# Shaping a minibinder against a prolyl-tRNA synthetase associated domain

The surface this binder covers is mostly loop, edged by short stretches of helix and strand, with charged and hydrophobic side chains interspersed. It belongs to a prolyl-tRNA synthetase associated domain-containing protein from Eubacteriales.

Target sequence: MNMDTEKRVYETLDLLEIKYYKHEHIPVYTIEDADKLEIDLKGMLCKNLFLRNRKGDIHYLIILDENKRLDLKELAKQIGSSSLSFASEYRLFRYLGLAPGSVSPFGLINDKEKEVIVLMDRDIASAEIVNFHPNVNNVTLELSYDDFEKFIRWQKNQYSFVDI

The 84-residue binder meets it with an N-terminal loop, two helices and its C-terminus.

Starting binder: QYQFSRGTTPAQMRYFTRKLRERRRKAQVIARKHRRRMNELLRRLGGRADTPAGKRAIARVEQRFQRAMNKLEDEYNEIMKEIH

Predicted structure:
């Protein structure tokens, strides 16, 4: 994981002919930090949470509205999984090459074996524009939801919608 | 993409940040001890690292590391359940 992860995001989006708007800013660690930046982000702000099953052999990236809270027990029932846990920082780095505070679906470019299963909150599909870090916390990208889904499909990871 | 959910109070953020920072420090200590133990073992084994006995010794050092890291993983999950 010694590649420029941010550069690889832009290269991938450019390859896919995905239009995105780039907002550079100081590093943000909390939503309060982001609010203080006075950046007028037009799209939906998302949570990106990395989970695993009980055995630890299946990993999930769930993407949902920042304002929602996740019920792991209900999610496990919905997807037919054993009990779910938050995956460790070690697993996050191992599978997605990411640090906490910079978790992004663009980390999927680091999942060469396509092991991570993507779970999409259905409410995100109703957004016109979504916002994600390009694997670093001092930049935020705005792109259409349709182009975001195009990126997810191109990654070839298994993905499905869930109701949160 | 942010470390804390909206609605987390400043006191909660300070509490969670401290708990996560403590775990990161513990993980760094465990990793540093593991590197030292492995380096020392490999130095003592030299060319014997490829022998069955050398491989077993290496596996024992690796298992010690994995057990310590698993304990931290359980603690991490409990913290993250409180945050999210």
């Amino acid at each position: 994981m010694n590649m420029d992860t941010e550069k690889r995001v832009y290269e991938t989006l450019d390859l896919l002919e995905i239009k995105y708007y780039k907002h550079e800013h100081i590093p943000v660690y909390t939503i309060e930090d982001a609010d203080k930046l006075e950046i007028d982000l037009k799209g939906m702000l998302c949570k990106n949470l990395f989970l695993r099953n009980r055995k630890g052999d299946i990993h999930y990236l769930i993407i949902l509205d920042e304002n929602k809270r996740l019920d792991l027990k209900e999610l496990a029932k919905q997807i037919g999984s054993s009990s779910l846990s938050f995956a460790s920082e070690y697993r996050l780095f191992r599978y997605l090459g990411l640090a906490p505070g910079s978790v992004s679906p663009f980390g999927l470019i680091n999942d060469k074996e396509k092991e991570v299963i993507v779970l999409m909150d259905r409410d995100i599909a109703s957004a016109e524009i979504v916002n994600f870090h390009p694997n670093v916390n001092n930049v935020t990208l705005e792109l259409s939801y349709d182009d975001f889904e195009k990126f997810i499909r191109w990654q070839k990871n298994q993905y499905s919608f869930v109701d949160i | 993409q942010y470390q804390f959910s909206r609605g987390t109070t400043p006191a909660q953020m300070r509490y969670f940040t401290r708990k996560l920072r403590e775990r990161r420090r513990k993980a760094q200590v465990i990793a540093r001890k593991h590197r030292r133990r492995m380096n020392e073992l490999l130095r003592r084994l030299g060319g014997r690292a490829d022998t069955p006995a050398g491989k077993r010794a290496i596996a024992r050092v690796e298992q010690r590391f994995q057990r310590a890291m698993n304990k931290l993983e359980d603690e991490y999950n409990e913290i993250m359940k409180e945050i999210h």

All structures and binding effects here are computed, and none has been measured. Each variant is compared with the reference, the best design up to that point.

## Round 1: S5R/R23Y

Binder S5, in the N-terminal loop, grazes target K47 and E66, while R23 in helix 1 has no consistent partner. Set against the start, the variant shows superior predicted binding and becomes the reference.

Y23 rests against target E89, whereas R5 sits near the like-charged target R69. Binder Q1 and Y2 also rearrange their contacts. The tyrosine looks the likelier contributor, but neither substitution is tested alone.

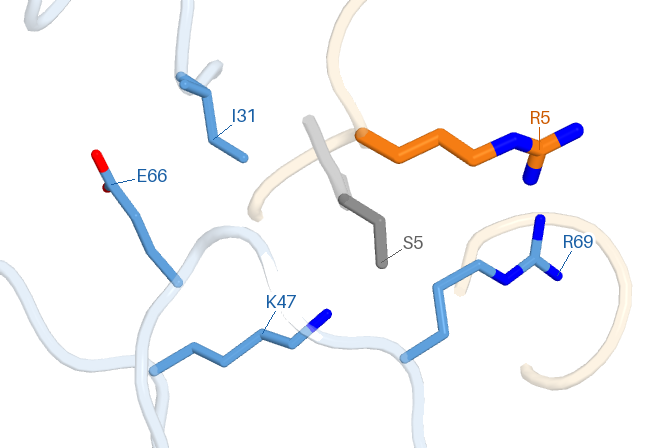
S5R, with the old side chain gray, the new one orange, and target I31, K47, E66 and R69 blue. Only one of the repeated predictions is pictured each time, with dashes for its possible hydrogen bonds; a bond that most other predictions lack is treated as absent in the text.

## Round 2: N70G/D74H

In helix 2, binder N70 and D74 only brush target R91 and R52, respectively. With both replaced, predicted binding stays put, and the reference stands.

Neither new residue holds a contact. In this pose there seems to be little to lose.

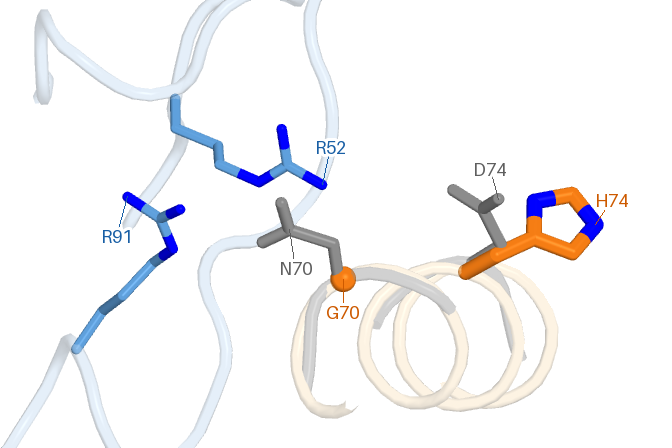
N70G/D74H beside target R52 and R91.

## Round 3: Y2W/F4Y

Binder Y2 hydrogen-bonds to target E89 and lies against P100 and G101. Binder F4 covers target T30 and pairs its backbone with those of Y29 and I31. Both aromatics are exchanged, and the computed outcome is no change, so neither substitution is kept.

W2 merely skims target Y29, while Y4 stays on T30 without the backbone bonds. The contacts don't explain why these losses cost nothing.

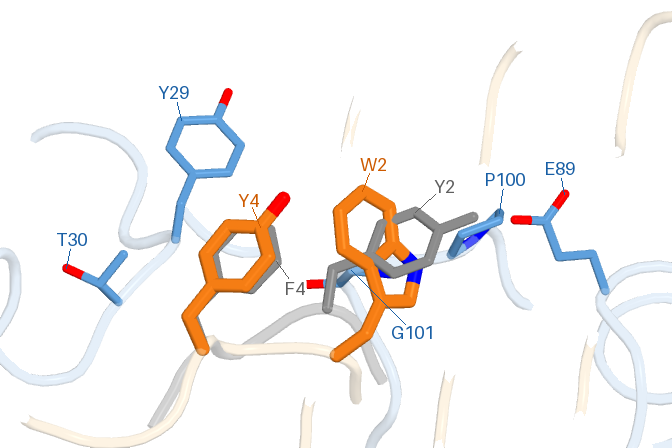
Y2W/F4Y with target Y29, T30, E89, P100 and G101.

## Round 4: E78P

Binder E78, late in helix 2, makes no lasting contact with the target. Predicted affinity following E78P turns out far higher, and the proline is carried forward.

P78 doesn't engage the target either, but elsewhere binder Q3, Y23 and F65 settle onto target V28, S88 and Y90, respectively. Proline lacks the amide hydrogen a helix needs, so it may bend this segment into a better fit, though that is only an inference.

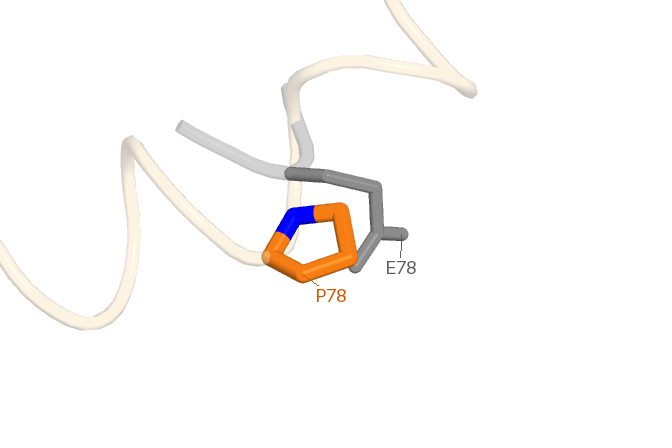
E78P, with no target residue near enough to draw.

## Round 5: E73T

Binder E73, in helix 2, forms salt bridges with target R52 and R91, lies against A87, and hydrogen-bonds to the backbone and side chain of S88. Against the reference, the threonine variant's modelled binding is far inferior, and it is dropped.

The binder can no longer be placed reliably. Short, neutral threonine presumably can neither span the pocket nor balance the arginines.

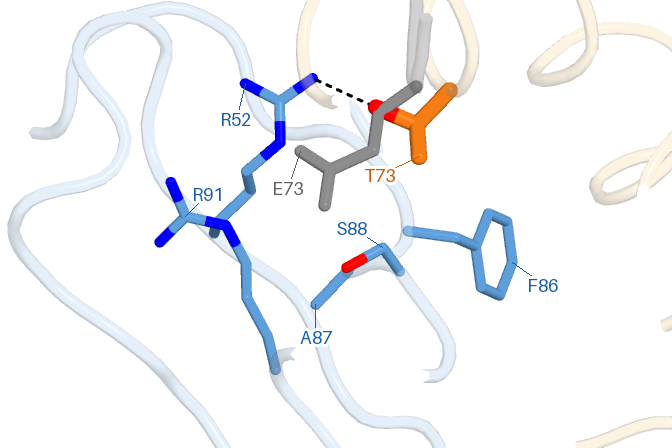
E73T with target R52, F86, A87, S88 and R91.

## Round 6: R5Y/E73Q

Binder R5 lies near target R69, and E73 links target R52, S88 and R91. With this pair of substitutions, predicted binding goes down sharply, and both are discarded.

No dependable pose emerges. Glutamine has glutamate's reach without its charge, so lost salt bridges are a plausible cause, although R5Y could contribute.

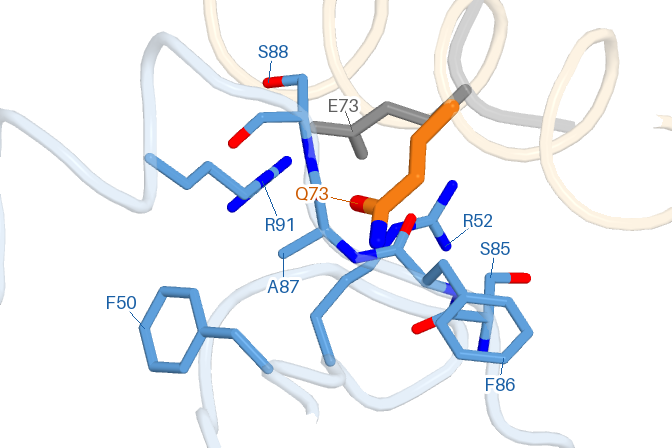
E73Q laid onto the earlier design's pose, near target R52, S88 and R91.

## Round 7: R24S/A31D

In helix 1, binder R24 makes a salt bridge to target E89, and A31 touches target Y90. Both are changed, with no difference in expected binding, so the reference stays.

S24 hydrogen-bonds to E89, and D31 still meets Y90. Keeping both partners may be enough.

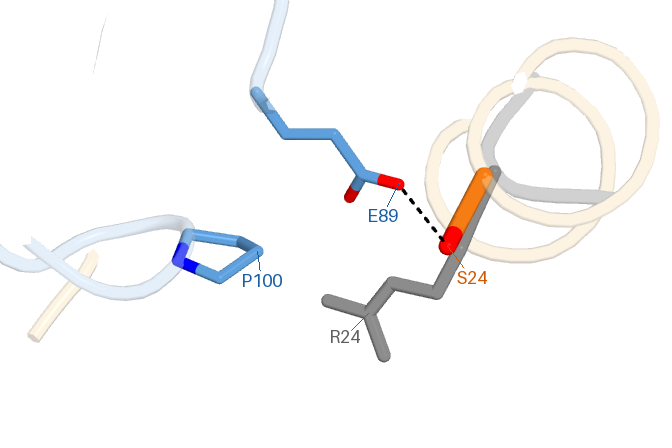
R24S with target E89 and P100.

## Round 8: N70D

In the current reference, binder N70 is well engaged. It hydrogen-bonds to target R91 and the backbones of R54 and K55, and its own backbone bonds to target R52. Predicted affinity with aspartate turns out much lower, and the substitution is rejected.

D70 gains a salt bridge to R91 but gives up the other bonds. Asparagine can donate hydrogen bonds to backbone carbonyls and aspartate cannot, which probably outweighs the favorable charge.

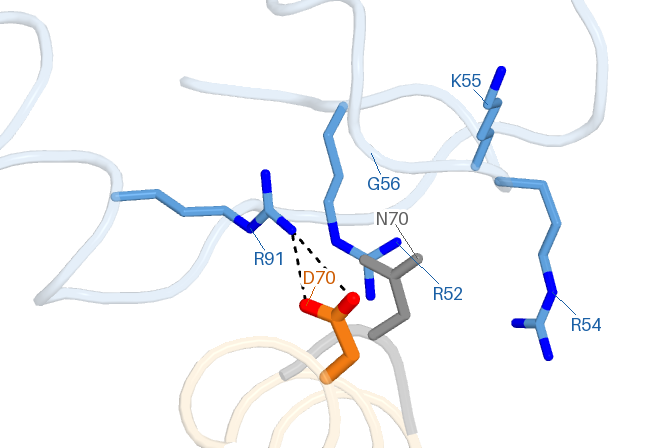
N70D among target R52, R54, K55, G56 and R91.

## Round 9: D74N

Binder D74 now has a salt bridge to target R52 and a hydrogen bond to S85. Compared with the reference, the variant's computed binding is indistinguishable, and aspartate remains.

N74 still hydrogen-bonds to R52, suggesting that a neutral polar contact suffices here.

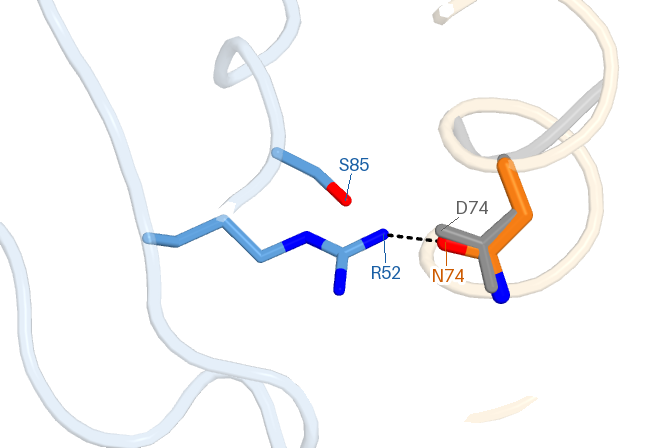
D74N beside target R52 and S85.

## Round 10: R6K

Binder R6 stretches across target I31 and E32, pairs with D35 and hydrogen-bonds to N67. With lysine, predicted binding holds level, and the reference is retained.

K6 keeps only a glancing contact with N67. This loop network may be worth less than it looks, perhaps because water competes for its polar groups.

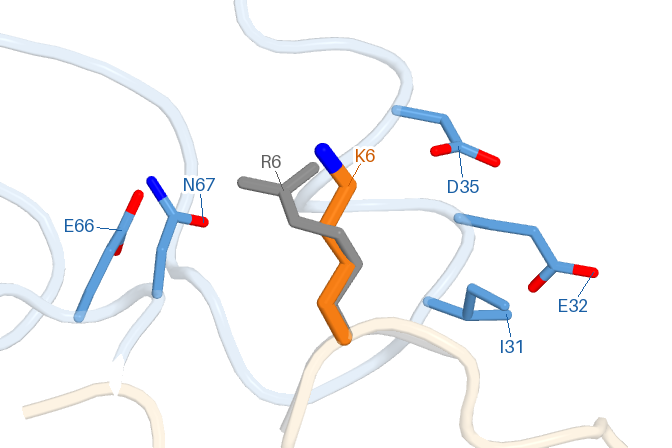
R6K with target I31, E32, D35, E66 and N67.

## Round 11: E73D

Binder E73, nestled among target R52, A87, S88 and R91, is shortened by one methylene. The predicted outcome is a steep decline in binding, so glutamate stays.

D73 preserves the salt bridges and the bond to the S88 backbone. It loses the bond to the S88 side chain and the packing against R52, A87 and R91, while binder M69 slips off target Y90. Charge alone appears insufficient without the reach.

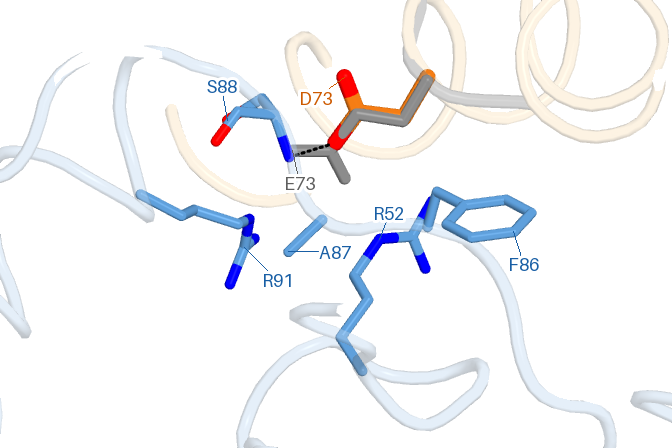
E73D with target R52, F86, A87, S88 and R91.

## Round 12: Q66N

Binder Q66, in helix 2, hydrogen-bonds to target R91. Modelled affinity following Q66N turns out higher, and this variant becomes the reference.

N66 keeps R91 and adds a bond to the target K55 backbone. Binder N70 gains a bond to target R52, and binder K81 closes onto target F86. The shorter amide probably lets the helix sit more snugly.

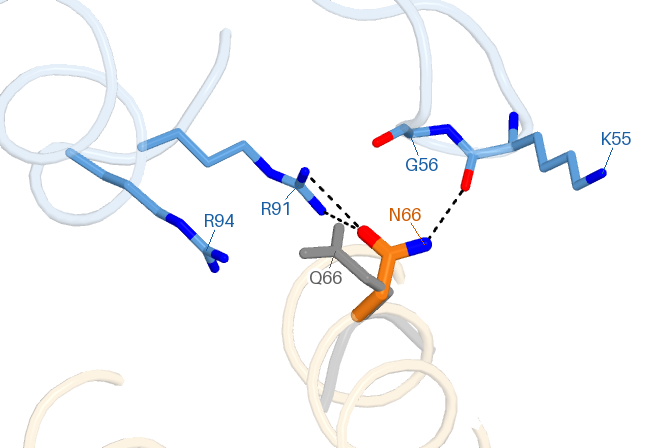
Q66N near target K55, G56, R91 and R94.

## Round 13: R5K

Binder R5 leans on target R69 despite their shared charge. Set against the reference, the lysine variant is indistinguishable in predicted binding and is not adopted.

K5 makes the same contact with the same charge, which likely explains the tie.

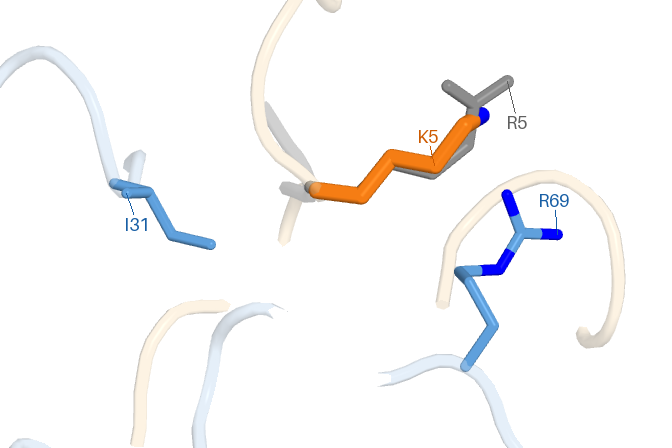
R5K beside target I31 and R69.

## Round 14: R24K/E73H

Binder R24 pairs with target E89, and E73 with target R52 and R91. With both replaced, computed binding falls a long way, and the reference stands.

The variant has no trustworthy pose. Because position 24 tolerated serine in round 7, suspicion falls on the bulky histidine and its lack of negative charge, though this round cannot separate the two.

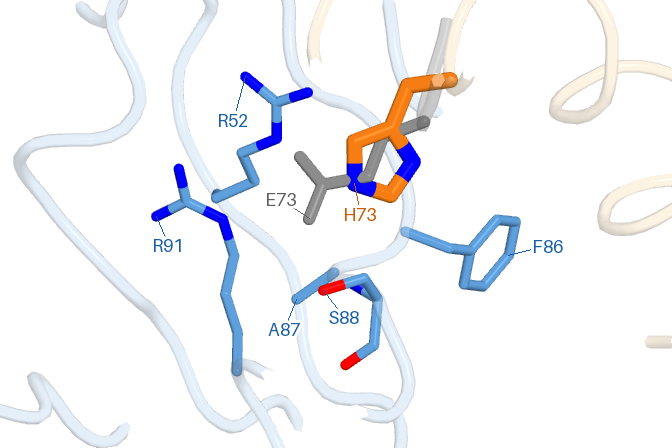
E73H with target R52, F86, A87, S88 and R91.

## Round 15: H84Q

The binder's terminal H84 lies on target L49 and F86, with its backbone bonded to K47 and R69. Glutamine is substituted, and the predicted outcome is no change, leaving histidine in place.

Q84 keeps the K47 bond, moves against target R69 and L70, and bonds to the L70 backbone. The new contacts seem to offset those lost.

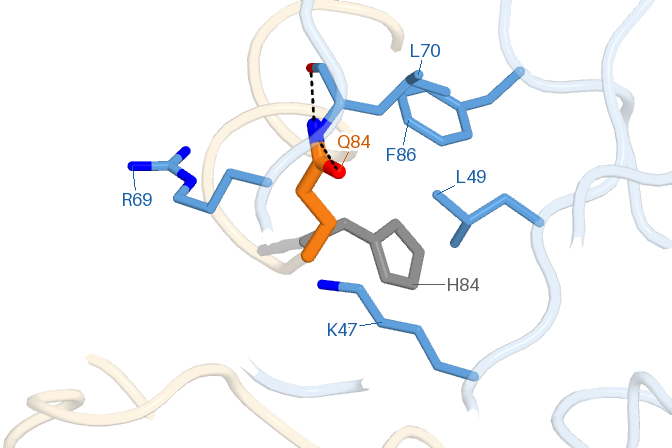
H84Q among target K47, L49, R69, L70 and F86.

## Round 16: E73N

Binder E73 still joins target R52, S88 and R91. Expected affinity with asparagine turns out far lower, and the variant is set aside.

Its placement is too uncertain to read contacts from. Asparagine surrenders both length and charge, a likely reason consistent with the other replacements here.

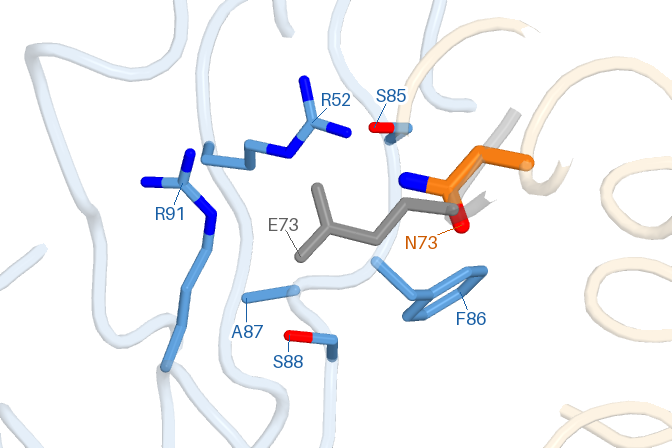
E73N with target R52, S85, F86, A87, S88 and R91.

## The best design and what the target wants

The best design is the round 12 variant, S5R/R23Y/Q66N/E78P. It is predicted to bind far better than the start, with a confidently modelled interface.

Final binder: QYQFRRGTTPAQMRYFTRKLREYRRKAQVIARKHRRRMNELLRRLGGRADTPAGKRAIARVEQRFNRAMNKLEDEYNPIMKEIH

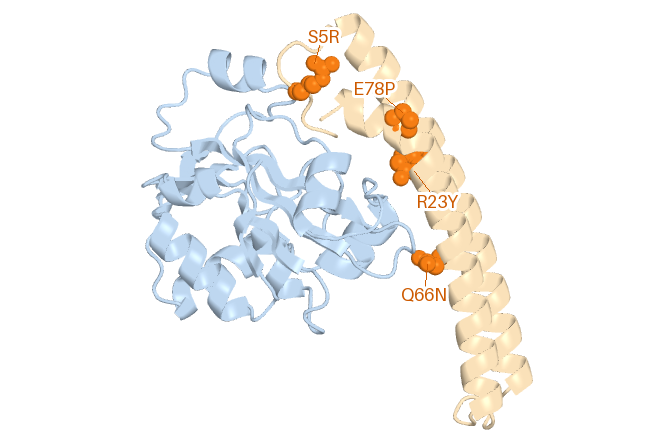
The final complex, with the target pale blue, the binder pale orange, and side chains that differ from the start as orange spheres.

The predictions favor an interface carried by helix 2 against target R52, S88 and R91. Binder position 73 wants glutamate, apparently for both charge and length, since every variant without it fares far worse. Asparagines are favored at 66 and 70, where they link target R91 to the K55 backbone. Proline is favored at 78, probably indirectly.

Around this polar center, binder Y23 covers target S88, F65 and M69 meet target Y90, and M80 meets target F86, although none is tested alone. The N-terminal loop and positions 24, 31, 74 and 84 look more forgiving. The predictions argue against shortening or neutralizing binder E73, and against trading the amide of N70 for a carboxylate just because the neighboring target surface is basic.